# Designing a minibinder against glucosamine 6-phosphate N-acetyltransferase

The target was glucosamine 6-phosphate N-acetyltransferase from Amphiamblys sp. WSBS2006.

Target sequence: MTCNQGNACCTRISDDMCIRKLEVADYDKGYLECLKDLTDVGDVTKEQFTKRYDEIAAKGDAYHMFVVVHRPTGNIVGAASIILERKFIHNCSSVGHLEDVVIKKEYHMKGIGKTIVRHVVEHARSLGCYKVIANVKKELLPFYNKCGLEKRDEEMAIYFK

Starting binder sequence: VNKFPESEDELYEYLKSVAYFVFDDEDPSVLEEIAEAVKKALKKLLKKPIKSREEFDELVIQEVDAEMEARKARRQ

Computed backbone of the complex, before any changes:
Amino acid sequence: MTCNQGNACCTRISDDMCIRKLEVADYDKGYLECLKDLTDVGDVTKEQFTKRYDEIAAKGDAYHMFVVVHRPTGNIVGAASIILERKFIHNCSSVGHLEDVVIKKEYHMKGIGKTIVRHVVEHARSLGCYKVIANVKKELLPFYNKCGLEKRDEEMAIYFK
Amino acid sequence: VNKFPESEDELYEYLKSVAYFVFDDEDPSVLEEIAEAVKKALKKLLKKPIKSREEFDELVIQEVDAEMEARKARRQ
Repeated sequence: MTCNQGNACCTRISDDMCIRKLEVADYDKGYLECLKDLTDVGDVTKEQFTKRYDEIAAKGDAYHMFVVVHRPTGNIVGAASIILERKFIHNCSSVGHLEDVVIKKEYHMKGIGKTIVRHVVEHARSLGCYKVIANVKKELLPFYNKCGLEKRDEEMAIYFK
Repeated sequence: VNKFPESEDELYEYLKSVAYFVFDDEDPSVLEEIAEAVKKALKKLLKKPIKSREEFDELVIQEVDAEMEARKARRQ
């Protein structure tokens, strides 16, 4: 199935890949398995996934969660999200928080990571964000620099678990 | 909790995962060059008495930066 302006929400980025927003059916297309390449996911049932998906959808335009679809199989092979933080500063502008950037190991070395990050950064720009920020591991800075992000400040955190 | 890789195999897999993510936008034809760079970095890190996670991270960053520079030079 080919994306086009009249009928599809999947933006083609190569012969085999397209980017679209996360759908609830992506539970059955390997979305959580893809996220396991990033961090611990745990054992999430379809019922838990659907409930969280609905909770996220109920927040309106606060969450902009994108996936890379491998078109021949229909499987999810990458993800990246922008969380929209509305502010009063900068004439009631917003900050885009880049989160959950992952590409399945089998699909590395195809330029997919840079492509989806640029896609979601441009999406944040189109929503009126005055900046996009991310907290990333130091060894991955060269990747994010290629995507147009620059090192700025330090992350501070308290972990409750 | 981030730990040091405890074995040569774990260190190799870690270095490989970093390199493949960082050099994701390179032409697939250079995969062997990147794999060789990972093996060279592995040998360097195995020779060093690394005393802290911070020192480990800095050494990995140095190897990534070195490969970034080497790849720029090859384009000349």

All structures and binding effects described here were inferred by computation, and none was measured.

## Step 1: D24Y

The starting design served as the first template. D24Y put an aromatic ring in the loop after the binder's first helix. The aspartate's contacts were unknown, since the template could not be placed reliably on the target.

Scoring placed D24Y about level with the template in predicted binding, and it was set aside. The tyrosine lay against target M109 and K110, to no evident advantage.

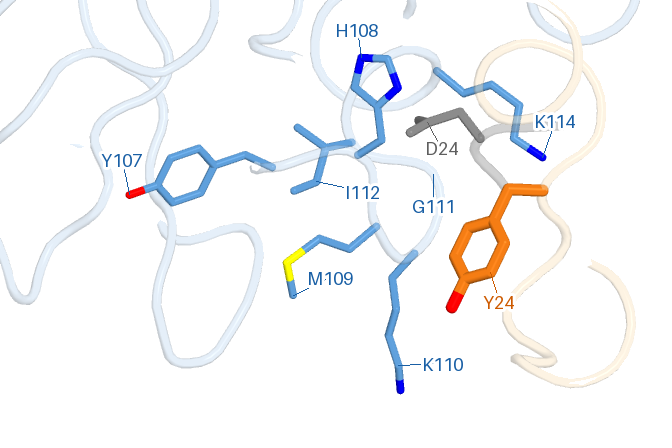
D24Y is shown with the old side chain in gray, the new one in orange, and target residues, including M109 and K110, in blue. Here and below, any dashes link polar atoms that lie close in one sampled model; the description keeps to bonds found in a majority of the models.

## Step 2: F21G and I61L

F21G removed a ring from binder helix 1, while I61L reshaped a hydrophobic side chain in helix 3. Neither original residue had assignable contacts.

With both replacements, affinity was expected to hold roughly steady, and the template was retained. The binder's placement remained uncertain, leaving no structural explanation.

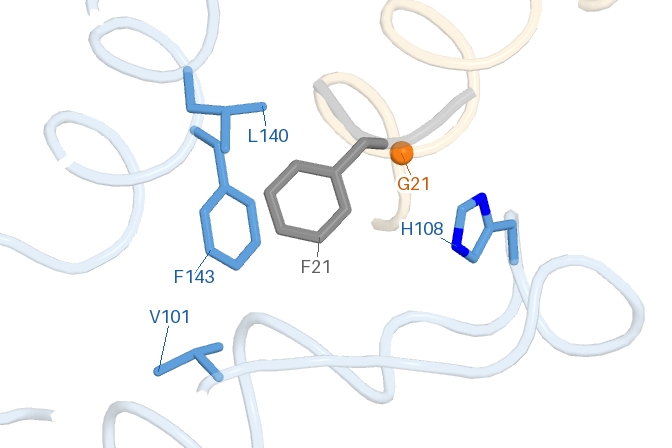
F21G is shown with target V101, H108, L140 and F143.

## Step 3: I61D

I61D introduced a negative charge into binder helix 3, in place of an isoleucine whose partners were still undefined.

The model indicated essentially unaltered binding, so the replacement was dropped. Without a dependable binding geometry, the result revealed little about this position's preferences.

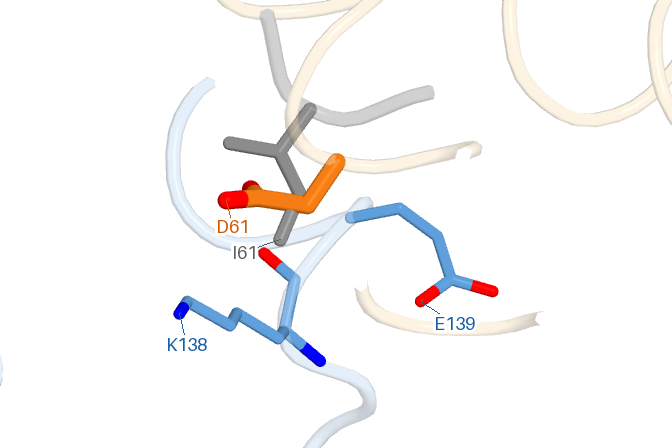
I61D is shown with target K138 and E139.

## Step 4: D24G

D24G removed the side chain of the binder's loop aspartate, which had no established contacts.

The binder bearing D24G outperformed the template in the predictions and took its place. Glycine only grazed target H108, M109, G111 and K114. Nearby, however, the backbone of binder V22 hydrogen-bonded to target K114, and that of binder D25 to the backbone of target M109. Glycine can adopt conformations that strain other residues, and may have let its neighbours settle against the target.

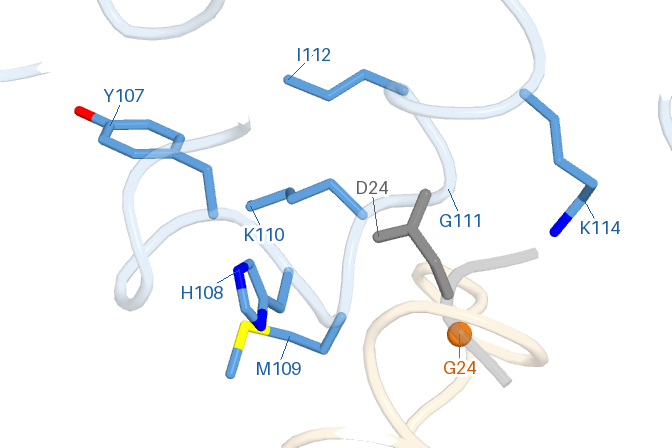
D24G is shown with target residues Y107 through I112 and K114.

## Step 5: Y14N, E54Q and E69W

Y14N shortened a binder helix 1 residue that had hydrogen-bonded to target E139. In helix 3, E54Q neutralized a glutamate resting on target K138, and E69W replaced one that skimmed target K146.

These changes made little difference to computed binding and were not kept. Binder N14 and Q54 had only marginal contact with target K105 and E139, respectively, and binder W69 had no persistent partner. The backbone hydrogen bonds of binder V22 and D25 disappeared, as did the packing of binder F23 on target K146. The contacts did not explain why these losses were tolerated.

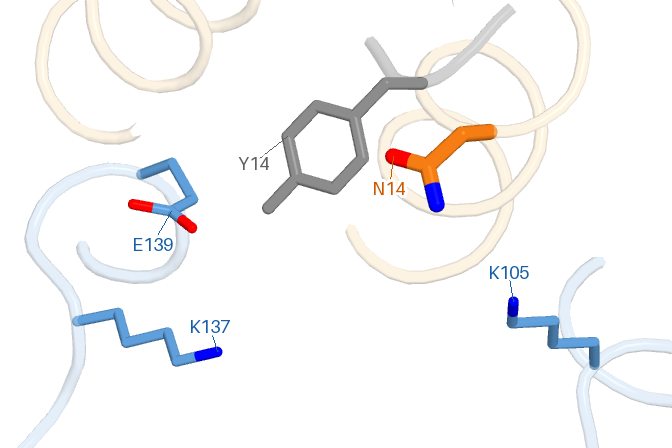
Y14N is shown with target K105, K137 and E139.

## Step 6: L31Q

L31Q put a polar side chain in binder helix 2, where leucine had rested against target M109.

Predicted binding placed L31Q above the template, and it was carried forward. Glutamine preserved the contact, while binder I34 joined it on target M109 and binder V18 met target E139. Glutamine can pack through its methylene groups while leaving its amide in water, and the added contacts suggested a better seating of the helices.

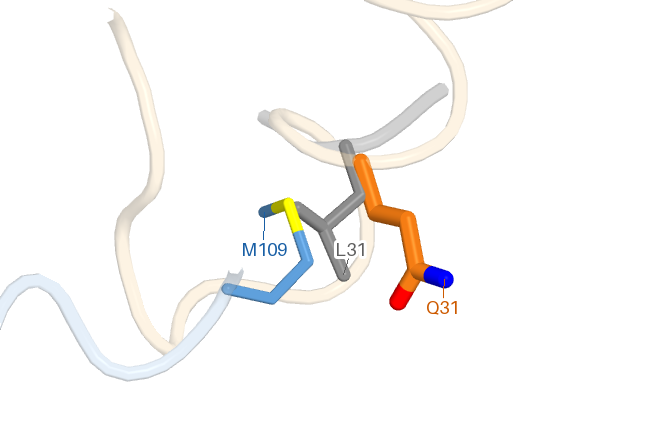
L31Q is shown with target M109.

## Step 7: G24Q

G24Q restored a side chain to the binder's loop, where glycine had lightly brushed target H108, M109, G111 and K114.

With glutamine there, affinity was predicted to fall, so glycine stayed. Binder Q24 hydrogen-bonded to the target backbone at G111 and G113 and lay against target G113 and F143. Binder D25 gained a salt bridge to target K114, but binder V22 and D25 lost their backbone hydrogen bonds to the target. The new contacts apparently came at the expense of a more favorable loop arrangement.

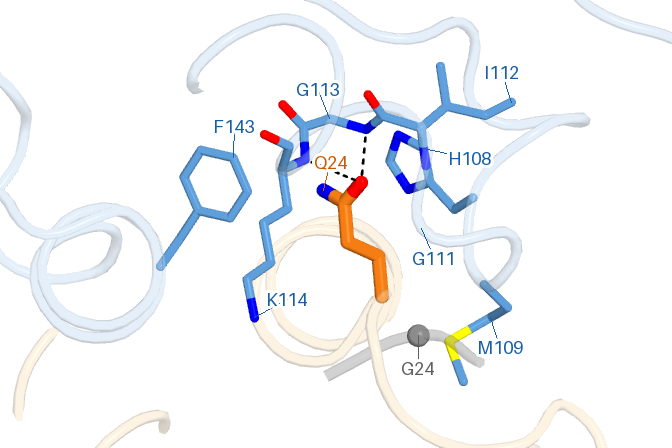
G24Q is shown with target residues including G111, G113, K114 and F143.

## Step 8: Q31K and E58Y

Q31K added a positive charge to binder helix 2, where glutamine touched target M109. E58Y replaced a helix 3 glutamate that lay against target K138.

The modelled binder bearing both performed much like the template, which was retained. Lysine still touched target M109, and tyrosine spanned target K138 and L141. Binder E55 gained a salt bridge to target K138, while binder I61 left target E139. This step alone could not distinguish two neutral replacements from two opposing ones.

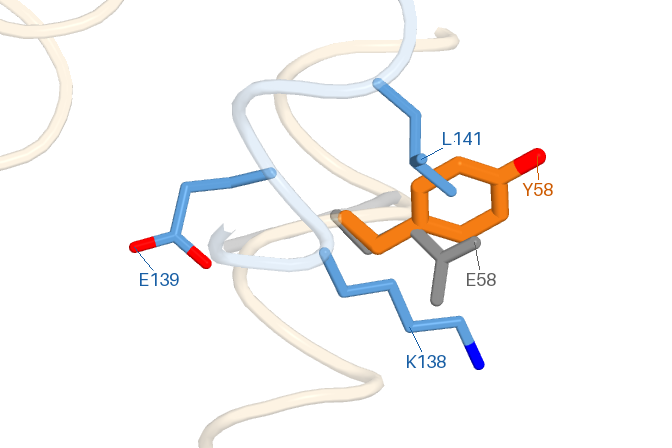
E58Y is shown with target K138, E139 and L141.

## Step 9: F21W, E58R and I61V

F21W enlarged a binder helix 1 ring nestled among target I103, H108, L140 and F143. In helix 3, E58R reversed a charge beside target K138, and I61V trimmed a side chain touching target E139 and P142.

The outcome was a large decline in predicted binding, and all three were discarded. Tryptophan reached target V101, V102 and G113 but no longer touched L140. Arginine stayed against target K138, valine retained only target P142, and binder I34 left target M109. Crowding around the larger ring, charge repulsion and reduced packing were all plausible causes, but none was isolated.

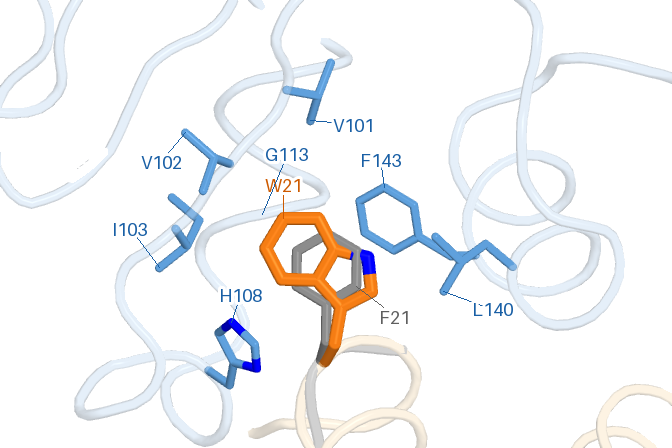
F21W is shown with target residues including I103, H108, L140 and F143.

## Step 10: E58Y

E58Y was now made alone, replacing the binder helix 3 glutamate that rested on target K138.

Scoring put its predicted binding above the template's, and it was adopted. Tyrosine covered target K138, E139 and L141. Again, binder E55 formed a salt bridge to target K138 and binder I61 left target E139. The broad ring probably suited the leucine and the aliphatic stems of the charged residues. Comparison with step 8 implied that Q31K had cancelled this benefit, perhaps by bringing positive charge near a lysine-rich stretch of the target.

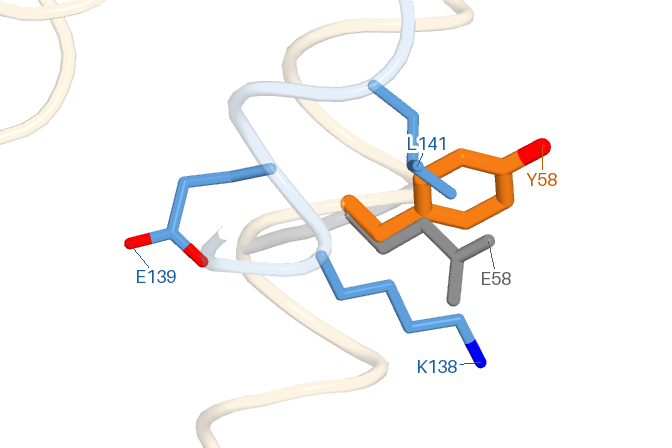
E58Y is shown beside target K138, E139 and L141.

## Step 11: V1Q and S17Q

V1Q altered the binder's N-terminal residue, which had no lasting target contact. S17Q lengthened a helix 1 residue that hydrogen-bonded to target H108 through both backbone and side chain.

With this pair, affinity was expected to rise, and both entered the template. Binder Q17 kept the bonds to target H108, lay along target K105 and hydrogen-bonded to its backbone. Binder Q1 remained free, and binder E26 lost a backbone bond to target M109. Glutamine's longer reach at position 17 was the likelier explanation, although neither replacement was tested alone.

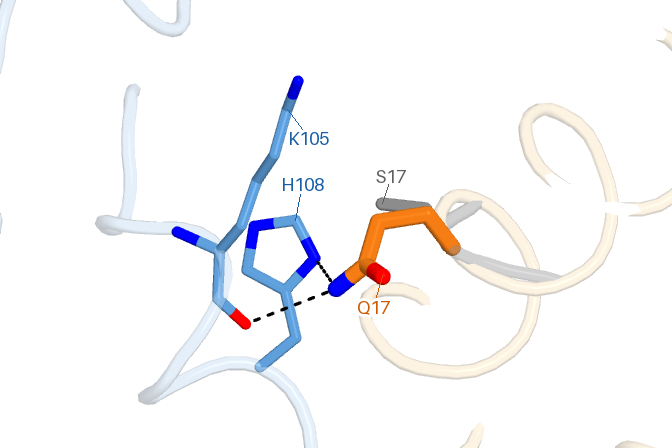
S17Q is shown with target K105 and H108.

## Step 12: N2S

N2S shortened a polar residue in the binder's N-terminal loop that had no consistent contact with the target.

The model returned essentially unchanged binding, and asparagine was kept. Serine likewise found no stable partner, consistent with a position outside the interface.

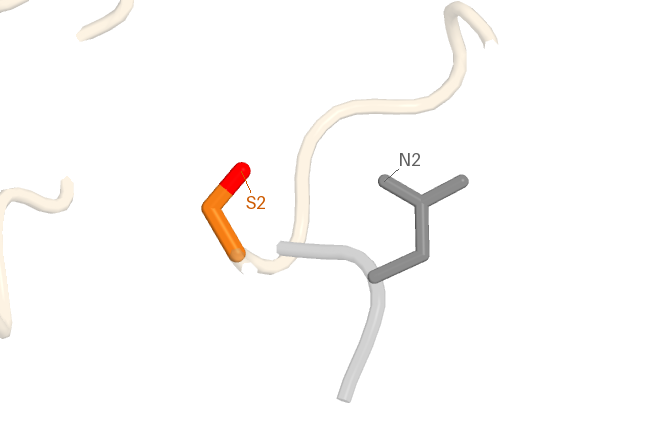
N2S is shown with the old binder laid onto the new pose and no target residue near enough to draw.

## Step 13: A37L, P49G and D57N

A37L in binder helix 2 and P49G in the following loop changed residues with no sustained target contact. D57N neutralized a helix 3 aspartate that lay against the similarly charged target E139.

The binder bearing all three was predicted to outperform the template and succeeded it. Binder N57 stayed against target E139, binder V18 now packed there too, and binder L37 and G49 remained off the interface. Relief of charge repulsion was a reasonable explanation, though indirect effects of the other two replacements could not be excluded.

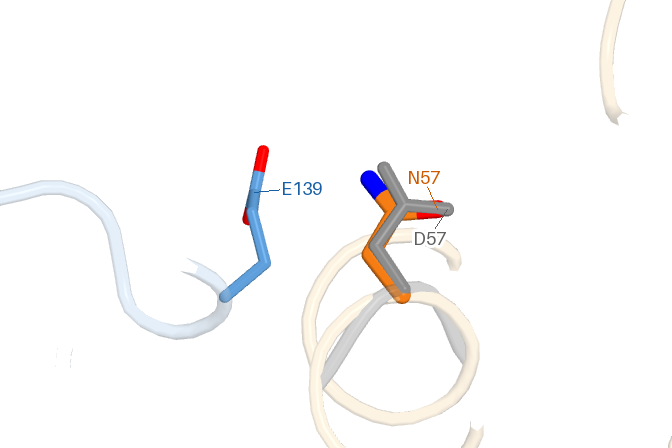
D57N is shown with target E139.

## Step 14: N57H

N57H put an imidazole ring in binder helix 3, where asparagine touched target E139.

The change brought a decline in computed binding, so asparagine stayed. Histidine touched the same residue, and the contacts did not account for the difference. The bulkier ring may have fitted less comfortably than a compact amide.

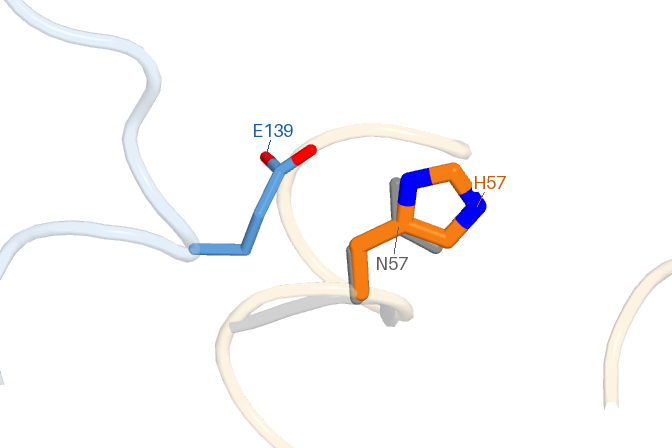
N57H is shown with target E139.

## Step 15: Q17D and G24D

Q17D replaced the binder helix 1 glutamine that engaged target K105 and H108. G24D returned aspartate to the loop, where glycine skimmed target H108, M109, G111 and K114.

The pair scored below the template in predicted binding and was rejected. Binder D17 formed a salt bridge to target K105 but lacked glutamine's hydrogen bonds. Binder D24 bonded to the target backbone from K110 to K114, yet binder V22 lost its bond to target K114, and binder F21 and F23 left target I103 and K146, respectively. The losses seemingly outweighed the gains, though either replacement could have been responsible.

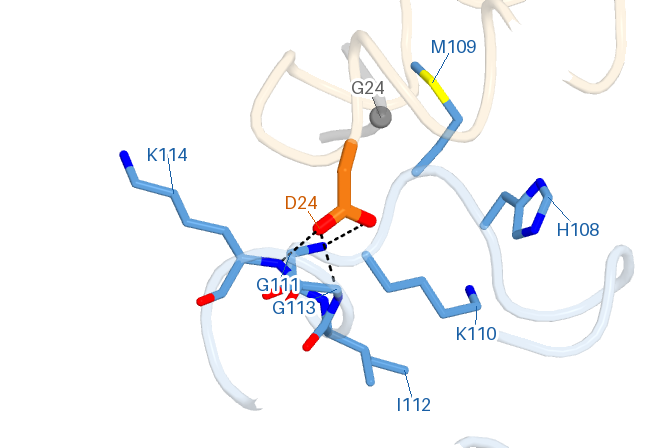
G24D is shown with target residues H108 through K114.

## Step 16: G24A

G24A added just a methyl group to the binder's loop glycine, which had only glancing contact with target H108, M109, G111 and K114.

With alanine, affinity was predicted to fall, and the template stood. Binder A24 made a backbone bond to target G111. As in steps 7 and 15, target K114 gained a salt bridge to binder D25 and lost its bond to binder V22. Binder Q17 also lost its bond to target K105, and binder F23 left target K146. Such disruption from so small a group suggested that the loop depended on glycine's conformational freedom or minimal size.

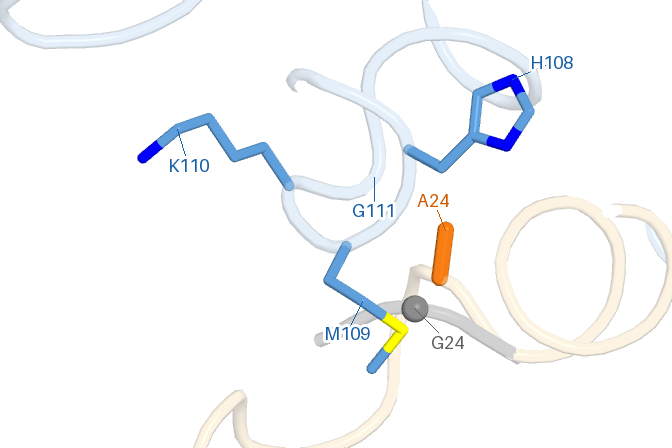
G24A is shown with target H108, M109, K110 and G111.

## Step 17: V22Y

V22Y enlarged a binder helix 1 valine that sat against target P142 and F143 and bonded through its backbone to target K114.

The model indicated severely impaired binding, and valine was retained. Tyrosine kept the packing partners and hydrogen-bonded to target K146 and the backbone of target P142, but the bond to target K114 vanished. Binder F23 lost its packing on target K146, and binder Q17 its bond to target K105. The ring was probably too large for the site and displaced neighbouring contacts.

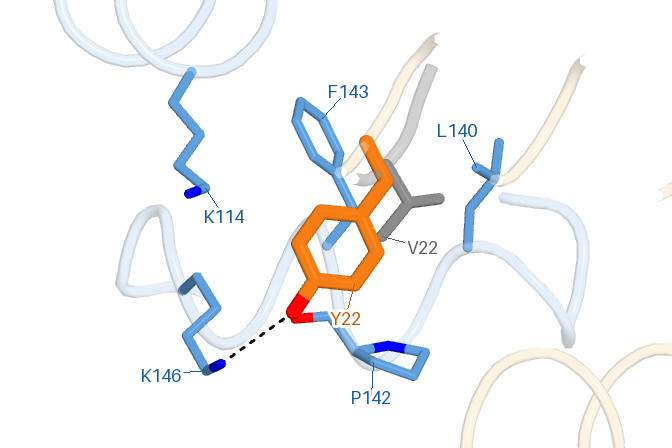
V22Y is shown with target K114, L140, P142, F143 and K146.

## The final design and the target's preferences

The best design emerged from step 13 and carried V1Q, S17Q, D24G, L31Q, A37L, P49G, D57N and E58Y. Its predicted binding was far better than that of the starting design, and its interface was modelled with confidence.

Final binder sequence: QNKFPESEDELYEYLKQVAYFVFGDEDPSVQEEIAELVKKALKKLLKKGIKSREEFNYLVIQEVDAEMEARKARRQ

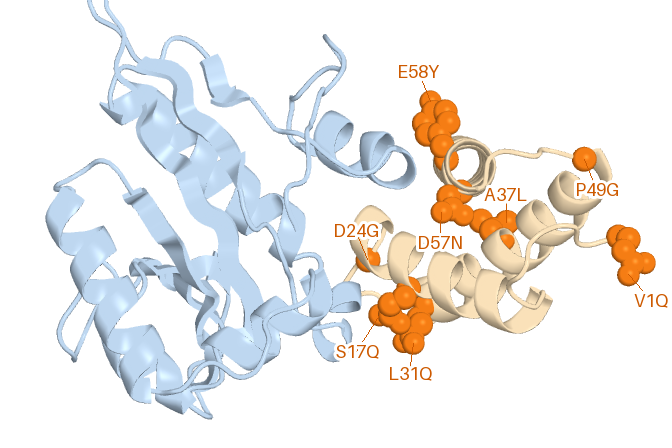
The final complex is shown with the target in pale blue, the binder in pale orange, and side chains that differ from the start as orange spheres.

The predictions favored a hydrophobic centre on binder helix 1, with F21 among target I103, H108, L140 and F143, and a compact V22 against target P142 and F143. Polar contacts flanked it, from binder Y14 to target E139 and from the long, neutral binder Q17 to target K105 and H108. Glycine was preferred at binder position 24, while binder Y20, Q31 and I34 gathered around target M109.

On binder helix 3, the predictions favored a small neutral amide at position 57 beside target E139, and an aromatic ring at position 58 across target K138, E139, L141 and P142. Binder I61 added packing on target P142, and salt bridges joined binder E55 to target K138 and binder D65 and E69 to target K146.

The predictions disfavored tyrosine at binder position 22, histidine at 57, every side chain tried at 24 and, alongside Y58, lysine at 31. Binder D17, W21, R58 and V61 were suspect only as members of unsuccessful combinations. Extra hydrogen bonds brought no predicted benefit when they displaced the backbone bond between binder V22 and target K114.